The surface that the binder covered on its target, an antibiotic biosynthesis monooxygenase from Alphaproteobacteria, was a stretch of helices and the strands beside them, with a mix of nonpolar, polar and charged side chains. The binder was a nanobody of 117 residues. All structures and outcomes here were computed, and none was measured.

Target sequence: MFVVTVTFTLKPGTRDTFLPLMVENASTSLREEAGCQQFDVCLGDDPETVFLYEVYDDSAAFSAHLESVHFQSFDTAVADMIATKVVHQYSEVIR

Starting nanobody: QVQLQESGGGLVQAGGSLRLSCKASGIKFSSYRTTWYRQAPGKERELVALISPNGDTKTVDSVKGRFTISRDNVQNTVYLEMNNLKPEDTAVYYCNADRSFLNEDYWGQGTQVTVSS

This is the structural model for those sequences.
């Protein structure tokens, strides 16, 4: 298992445009990527923060996600909406 | 070692054109999102245009129709064609290559563009 967490801090006023694009990327990943096990889009009280919890078969499956058309279209579309992005990767998962 | 080298900046009159180049060594631009940023004195660095690994492009509204980003995979070079330049386009222009979801982020030293009125 390979876990990826992402914390986006969005530019003010961009959440309503960002969120549908993020959800489409998440749902397409679950539907079309054999190696994508879980893709959660998590929202809290802060309207500028979006948290992702992603589970892949392995790091190669995450690399395939990054190379996919749906990810690259998403990434291009939202590039000017993001103030900061923090990515963590975990190769050891205890269940 | 990864290196990005910008070139093609300079002084140009308003309404003029420039072509910036960013040549890479140590990476293939076809595997990275490549972005041109600019920073004017006293301002924050701002995104101008980007090209994704699959060739999709985005240009910000302030330069749309005037600036075009492109990539030559054989020469491993990304270009910014700048037309109808205005004094407000005056800035240091930076080339950035990233795979930020893999914690890879590379920057050039920048090239100065100065547009005289």
């Amino acid at each position: 298992m390979f876990v990826v967490t992402v914390t986006f801090t969005l530019k003010p006023g961009t959440r309503d445009t960002f969120l549908p694009l993020m959800v489409e990327n998440a749902s397409t990943s679950l539907r079309e990527e054999a190696g994508c096990q879980q893709f959660d889009v998590c929202l809290g009280d802060d309207p500028e923060t979006v948290f992702l919890y992603e589970v892949y078969d392995d790091s190669a499956a995450f690399s395939a996600h990054l190379e996919s058309v749906h990810f690259q279209s998403f990434d291009t579309a939202v590039a000017d909406m993001i103030a900061t992005k923090v990515v963590h990767q975990y190769s050891e998962v205890i269940r | 070692q990864v290196q990005l080298q910008e070139s093609g900046g300079g002084l140009v009159q308003a309404g003029g054109s420039l072509r910036l180049s960013c040549k890479a060594s140590g990476i293939k631009f076809s595997s990275y999102r490549t972005t041109w940023y600019r920073q004017a004195p006293g301002k924050e660095r701002e995104l101008v245009a980007l090209i994704s690994p699959n060739g999709d492009t985005k240009t910000v509204d302030s330069v749309k129709g005037r600036f075009t980003i492109s990539r030559d995979n054989v020469q491993n070079t990304v270009y910014l064609e700048m037309n109808n330049l205005k004094p407000e386009d005056t800035a240091v222009y930076y080339c950035n290559a990233d795979r930020s979801f893999l914690n890879e982020d590379y920057w050039g030293q920048g090239t100065q563009v100065t547009v005289s009125s």

Residues were numbered sequentially along each chain, without an antibody numbering scheme. Each variant was made from the best design so far, called the reference, and compared with it. Edits were always in the nanobody.

The first variant was S52T/L102V. S52 in CDR2 grazed the target's Q72 and T76, while L102 in CDR3 lay against its F62 and L66. The pair ranked far worse, and the model could not place the nanobody reliably. Valine may have been too short to reach the nonpolar patch, but neither edit was tested alone.

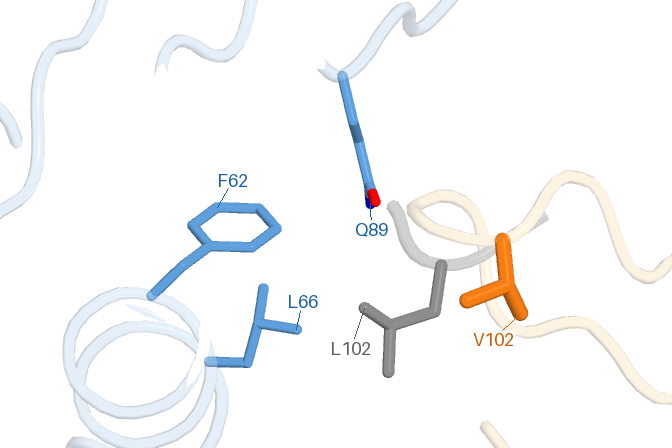
L102V near F62, L66 and Q89, with the old side chain gray, the new one orange and target residues blue. Dashes in these pictures mark polar contacts in a single prediction; the discussion ignores those that don't recur across predictions.

L50N changed a CDR2 leucine that rested on the target's T76. Predicted binding was much weaker, with no dependable arrangement of the complex. Asparagine is close to leucine in size, so the loss of nonpolar character was the likely cause.

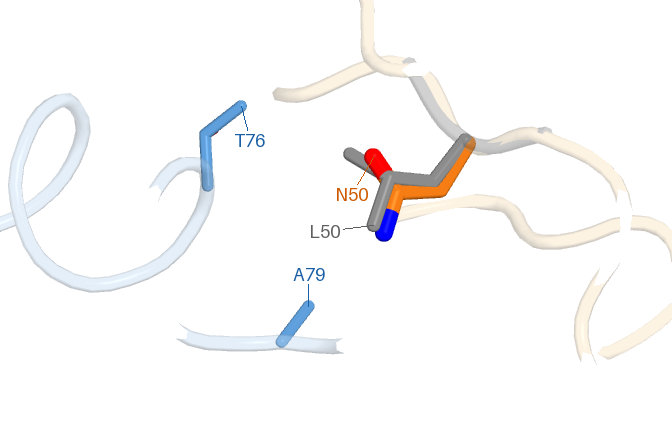
L50N near T76 and A79, with the variant laid onto the earlier design's pose.

K28S/F101Y paired a CDR1 lysine that had no lasting contact with a CDR3 phenylalanine set among the target's V6, F8, L66, F71 and K85. The calculation favored this variant, and it became the reference. S28 also stayed clear of the target. Y101 gave up F8, added F62 and V87, and kept the backbone hydrogen bond to Q89. The shifted ring contacts offered a plausible explanation, although a contribution from K28S could not be excluded.

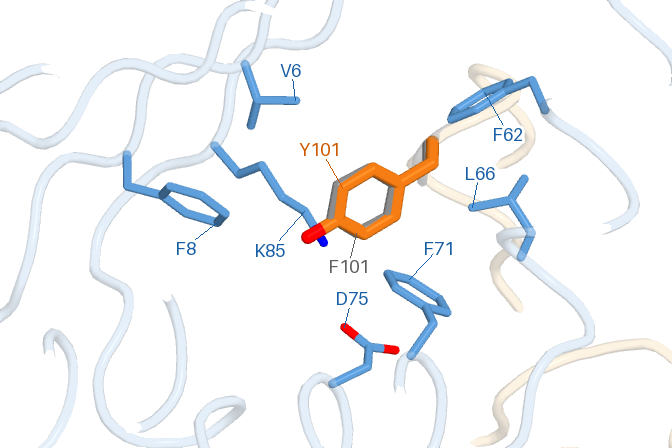
F101Y among V6, F8, F62, L66, F71, D75 and K85.

D98E lengthened a CDR3 acid that had no regular partner on the target. It ranked far worse. E98 found no partner either, but the nanobody's L102 lost contact with F62, and its R33 gained a hydrogen bond to the backbone of the target's D75. Position 98 may have helped shape the loop, though these small shifts did not explain so large a drop.

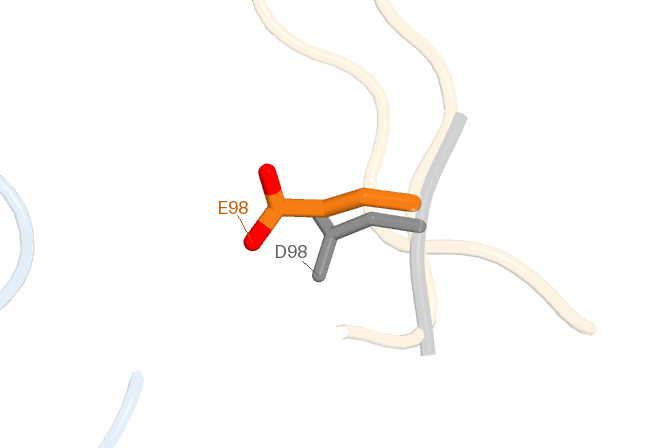
D98E, with no target residue close enough to be drawn.

Y101P replaced the ring that touched the target's V6, F62, L66, F71, K85 and V87. By the model, this variant was much less likely to bind. Proline retained the backbone bond to Q89 but reached only F62 and L66. It probably left much of the pocket empty and may also have constrained the loop.

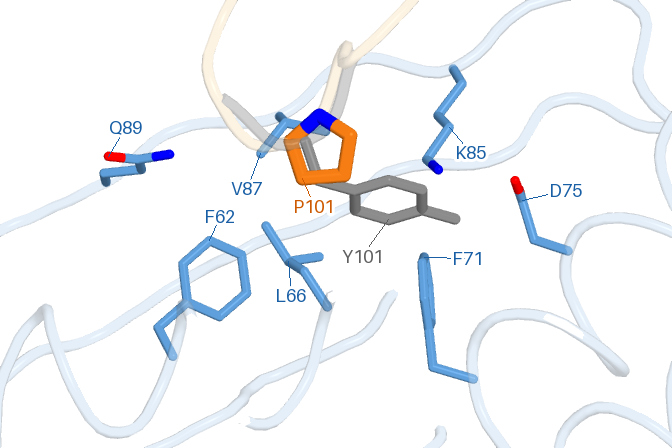
Y101P with F62, L66, F71, K85, V87 and Q89.

L102K put a charge in place of the leucine lying on the target's F62 and L66. It was inferior by the score. Lysine still touched L66 and formed a hydrogen bond to S63, but lost F62. The polar bond apparently did not repay the lost nonpolar contact.

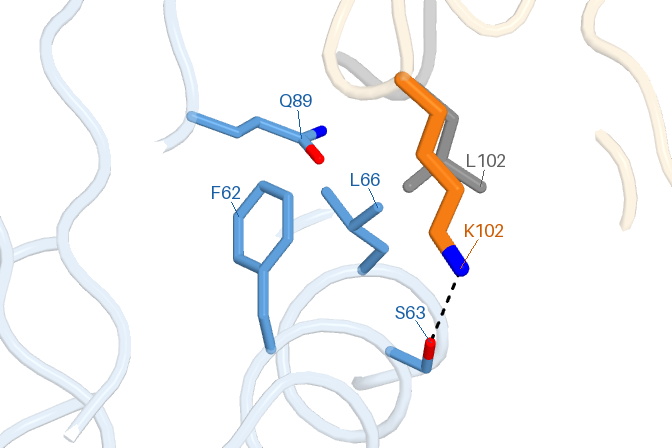
L102K beside F62, S63, L66 and Q89.

D56S removed a CDR2 charge that only brushed the target's S73 and T76. The ranking was essentially unchanged, and the reference stayed. Serine just reached T76, which suggested that the aspartate had contributed little.

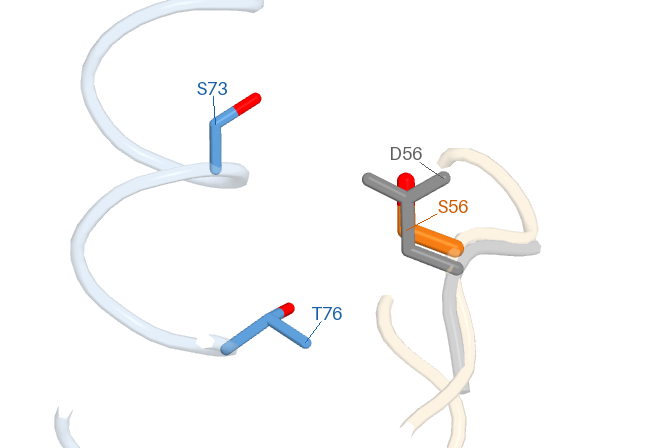
D56S next to S73 and T76.

L50Y placed an aromatic ring where leucine met the target's T76. The calculation strongly disfavored it and yielded no trustworthy complex. Together with L50N, this suggested a snug site that suited a nonpolar side chain of moderate size.

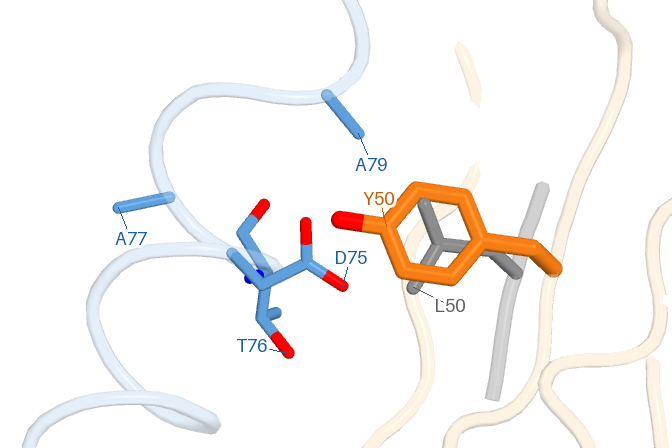
L50Y near D75, T76, A77 and A79.

N103G deleted a CDR3 side chain that lightly touched the target's V87. Predicted binding was about the same, and the edit was not kept. Glycine made no steady contact, while the nanobody's R33 settled against the target's D75. In this reference, the asparagine seemed dispensable.

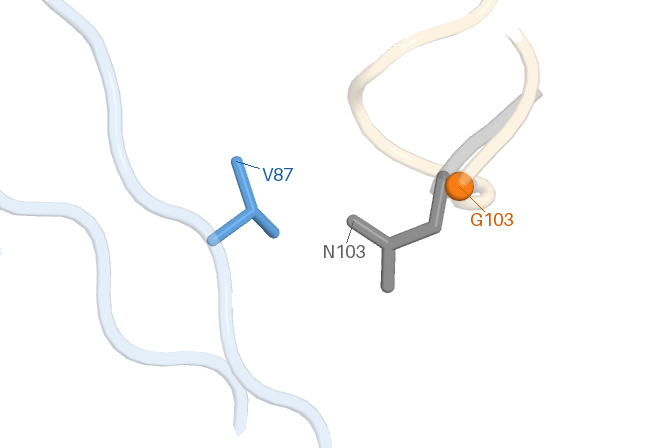
N103G beside V87.

D105E lengthened another CDR3 acid that lacked a steady target contact. The variant ranked better and became the reference. E105 itself remained away from the target, but the nanobody's N103 now formed a hydrogen bond to the backbone of V87. The benefit was probably indirect, through a small adjustment of the loop.

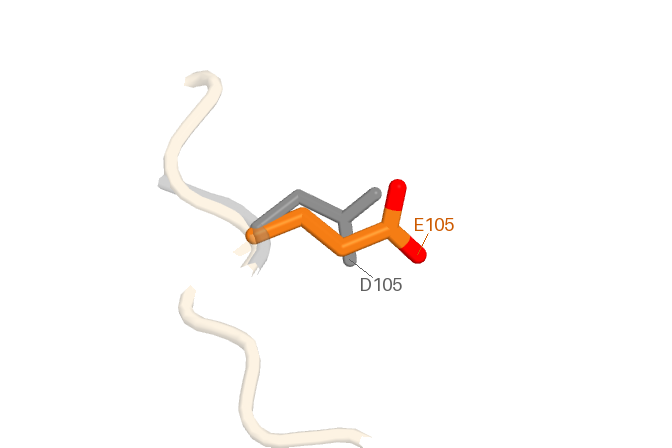
D105E, with no target residue near enough to show.

S100A removed the CDR3 hydroxyl that hydrogen-bonded to the target's K85. Predicted binding was weaker. Alanine only skimmed K85 and V87. Because the two side chains differ by just that hydroxyl, the missing bond was the likely cause.

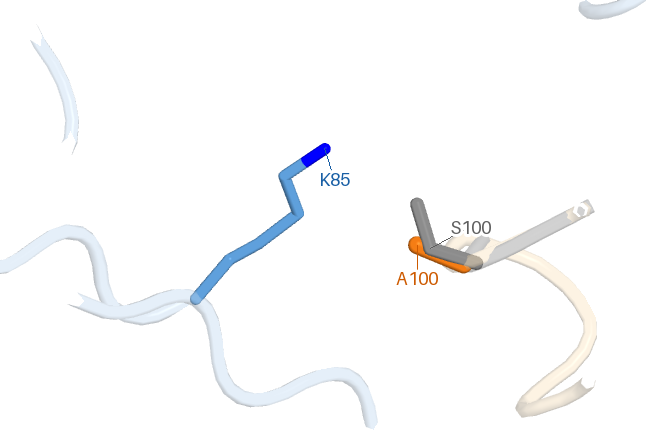
S100A next to K85.

L50G/T57R altered two CDR2 residues, the leucine resting on the target's T76 and a threonine at the fringe of the same residue. The variant was far inferior by the score, and its placement on the target was uncertain. Glycine would have removed the leucine's packing, in keeping with the other results at position 50, but the arginine's share was unknown.

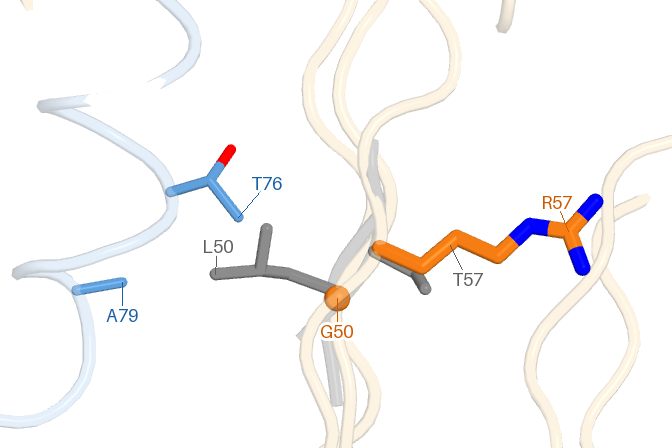
L50G/T57R near T76 and A79.

R33E/N103V changed two polar contacts. R33 in CDR1 formed a salt bridge with the target's D75, despite lying near the positive K85, and N103 bonded to the backbone of V87. The model rated the variant much less likely to bind and gave no credible complex. Glutamate would have faced a like charge at D75, and valine has no side-chain group for hydrogen bonding, so either edit could have contributed.

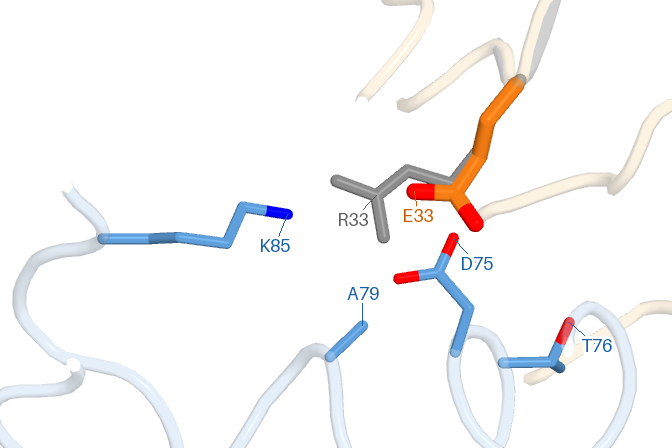
R33E near D75, T76, A79 and K85, with the variant laid onto the earlier design's pose.

D56L made the aspartate at the edge of the target's S73 and T76 nonpolar. Predicted binding was stronger, and this became the reference. Leucine packed against both residues, and the nanobody's R33 gained packing on D75. Its N54 lost one hydrogen bond to Q72, and its K58 lost packing on D80 while keeping their salt bridge. Since serine at 56 had made no difference, the gain probably came from added nonpolar contact more than from removing the charge.

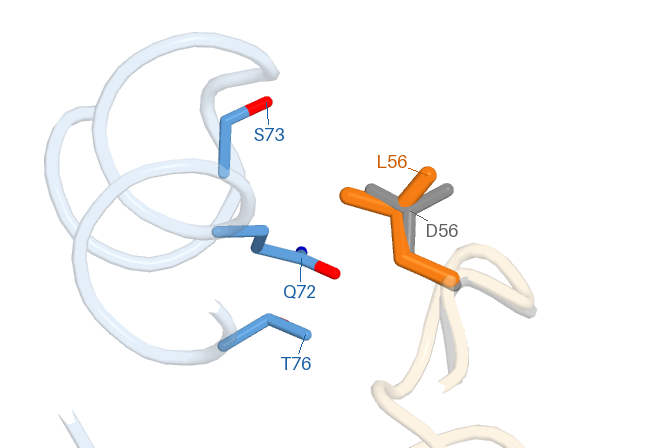
D56L with Q72, S73 and T76.

N54H/Y101R changed the CDR2 asparagine that lay on the target's Q72 and the tyrosine in the nonpolar pocket. It ranked worse. H54 kept Q72, added V69 and bonded to the backbone of E67, while the nanobody's S52 and L56 gained contact with Q72 and L56 left T76. R101 formed a salt bridge with D75 but no longer packed on V6 or K85, whose like charge remained close. A charge may have suited this pocket less than a ring did, though the two edits could not be separated.

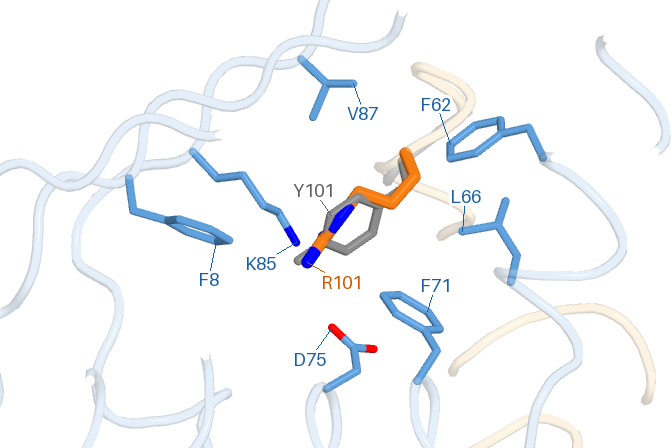
Y101R among F8, F62, L66, F71, D75, K85 and V87.

P53S replaced a CDR2 proline that leaned on the target's Q72. The calculation showed no clear preference, so the reference stood. Serine hydrogen-bonded to Q72, and the nanobody's R33 lost its packing on D75. The new bond may have roughly balanced the lost packing.

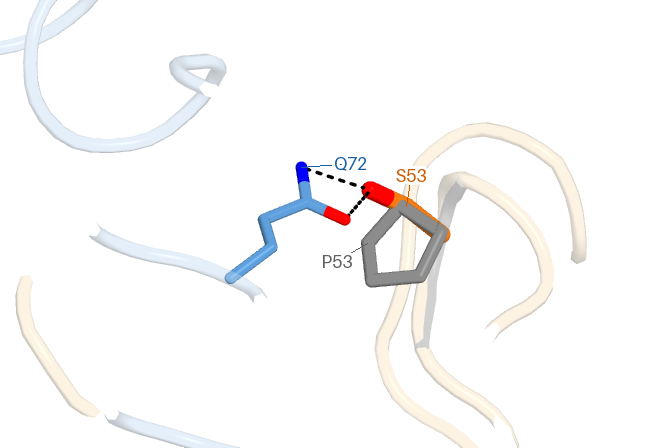
P53S beside Q72.

R33I exchanged the arginine that packed and paired with the target's D75 for an uncharged, branched side chain. Predicted binding was much weaker. Isoleucine hardly reached D75, and the nanobody's N103 lost its bond to V87. As with the variant containing R33E, losing the salt bridge probably outweighed any relief from repulsion by K85.

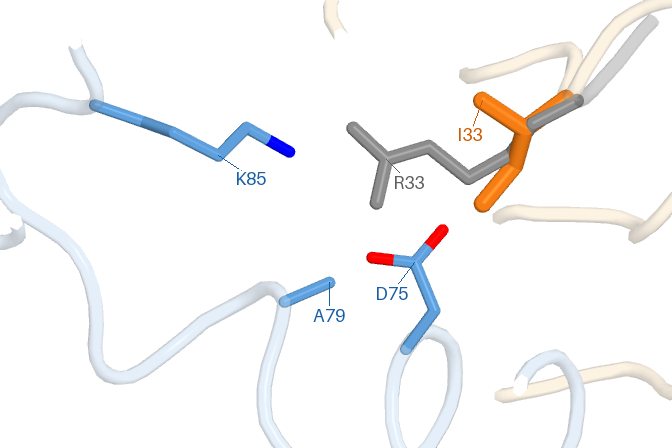
R33I near D75, A79 and K85.

The best design overall carried K28S/D56L/F101Y/D105E. It ranked far better than the start, and its interface was predicted with confidence.

Final nanobody: QVQLQESGGGLVQAGGSLRLSCKASGISFSSYRTTWYRQAPGKERELVALISPNGLTKTVDSVKGRFTISRDNVQNTVYLEMNNLKPEDTAVYYCNADRSYLNEEYWGQGTQVTVSS

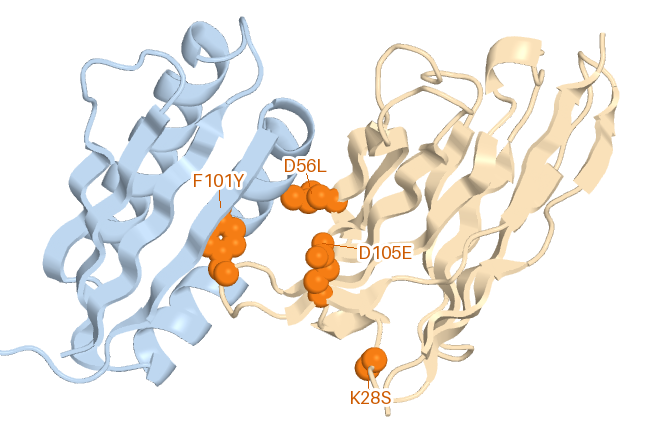
The final complex, with the target pale blue, the binder pale orange and the side chains that differ from the start as orange spheres.

For this target, the predictions favored a binder with an aromatic ring at 101 in the pocket of V6, F62, L66 and F71, and leucine beside it at 102. Along the target's helical surface they favored leucines at 50 and 56, both against T76. Polar contacts complemented this packing: the binder's R33 with D75, the S100 hydroxyl with K85, and N103 with the backbone of V87. The binder's L47 on A79 and K58 on D80 persisted but were never varied, and position 53 accepted proline or serine.

The changes to avoid, by the calculation, were replacing the arginine at 33, making 50 polar or bulky, removing the hydroxyl at 100, and putting proline at 101 or lysine at 102. Residues without direct contacts also needed care, since the predictions favored the shorter aspartate at 98 but the longer glutamate at 105.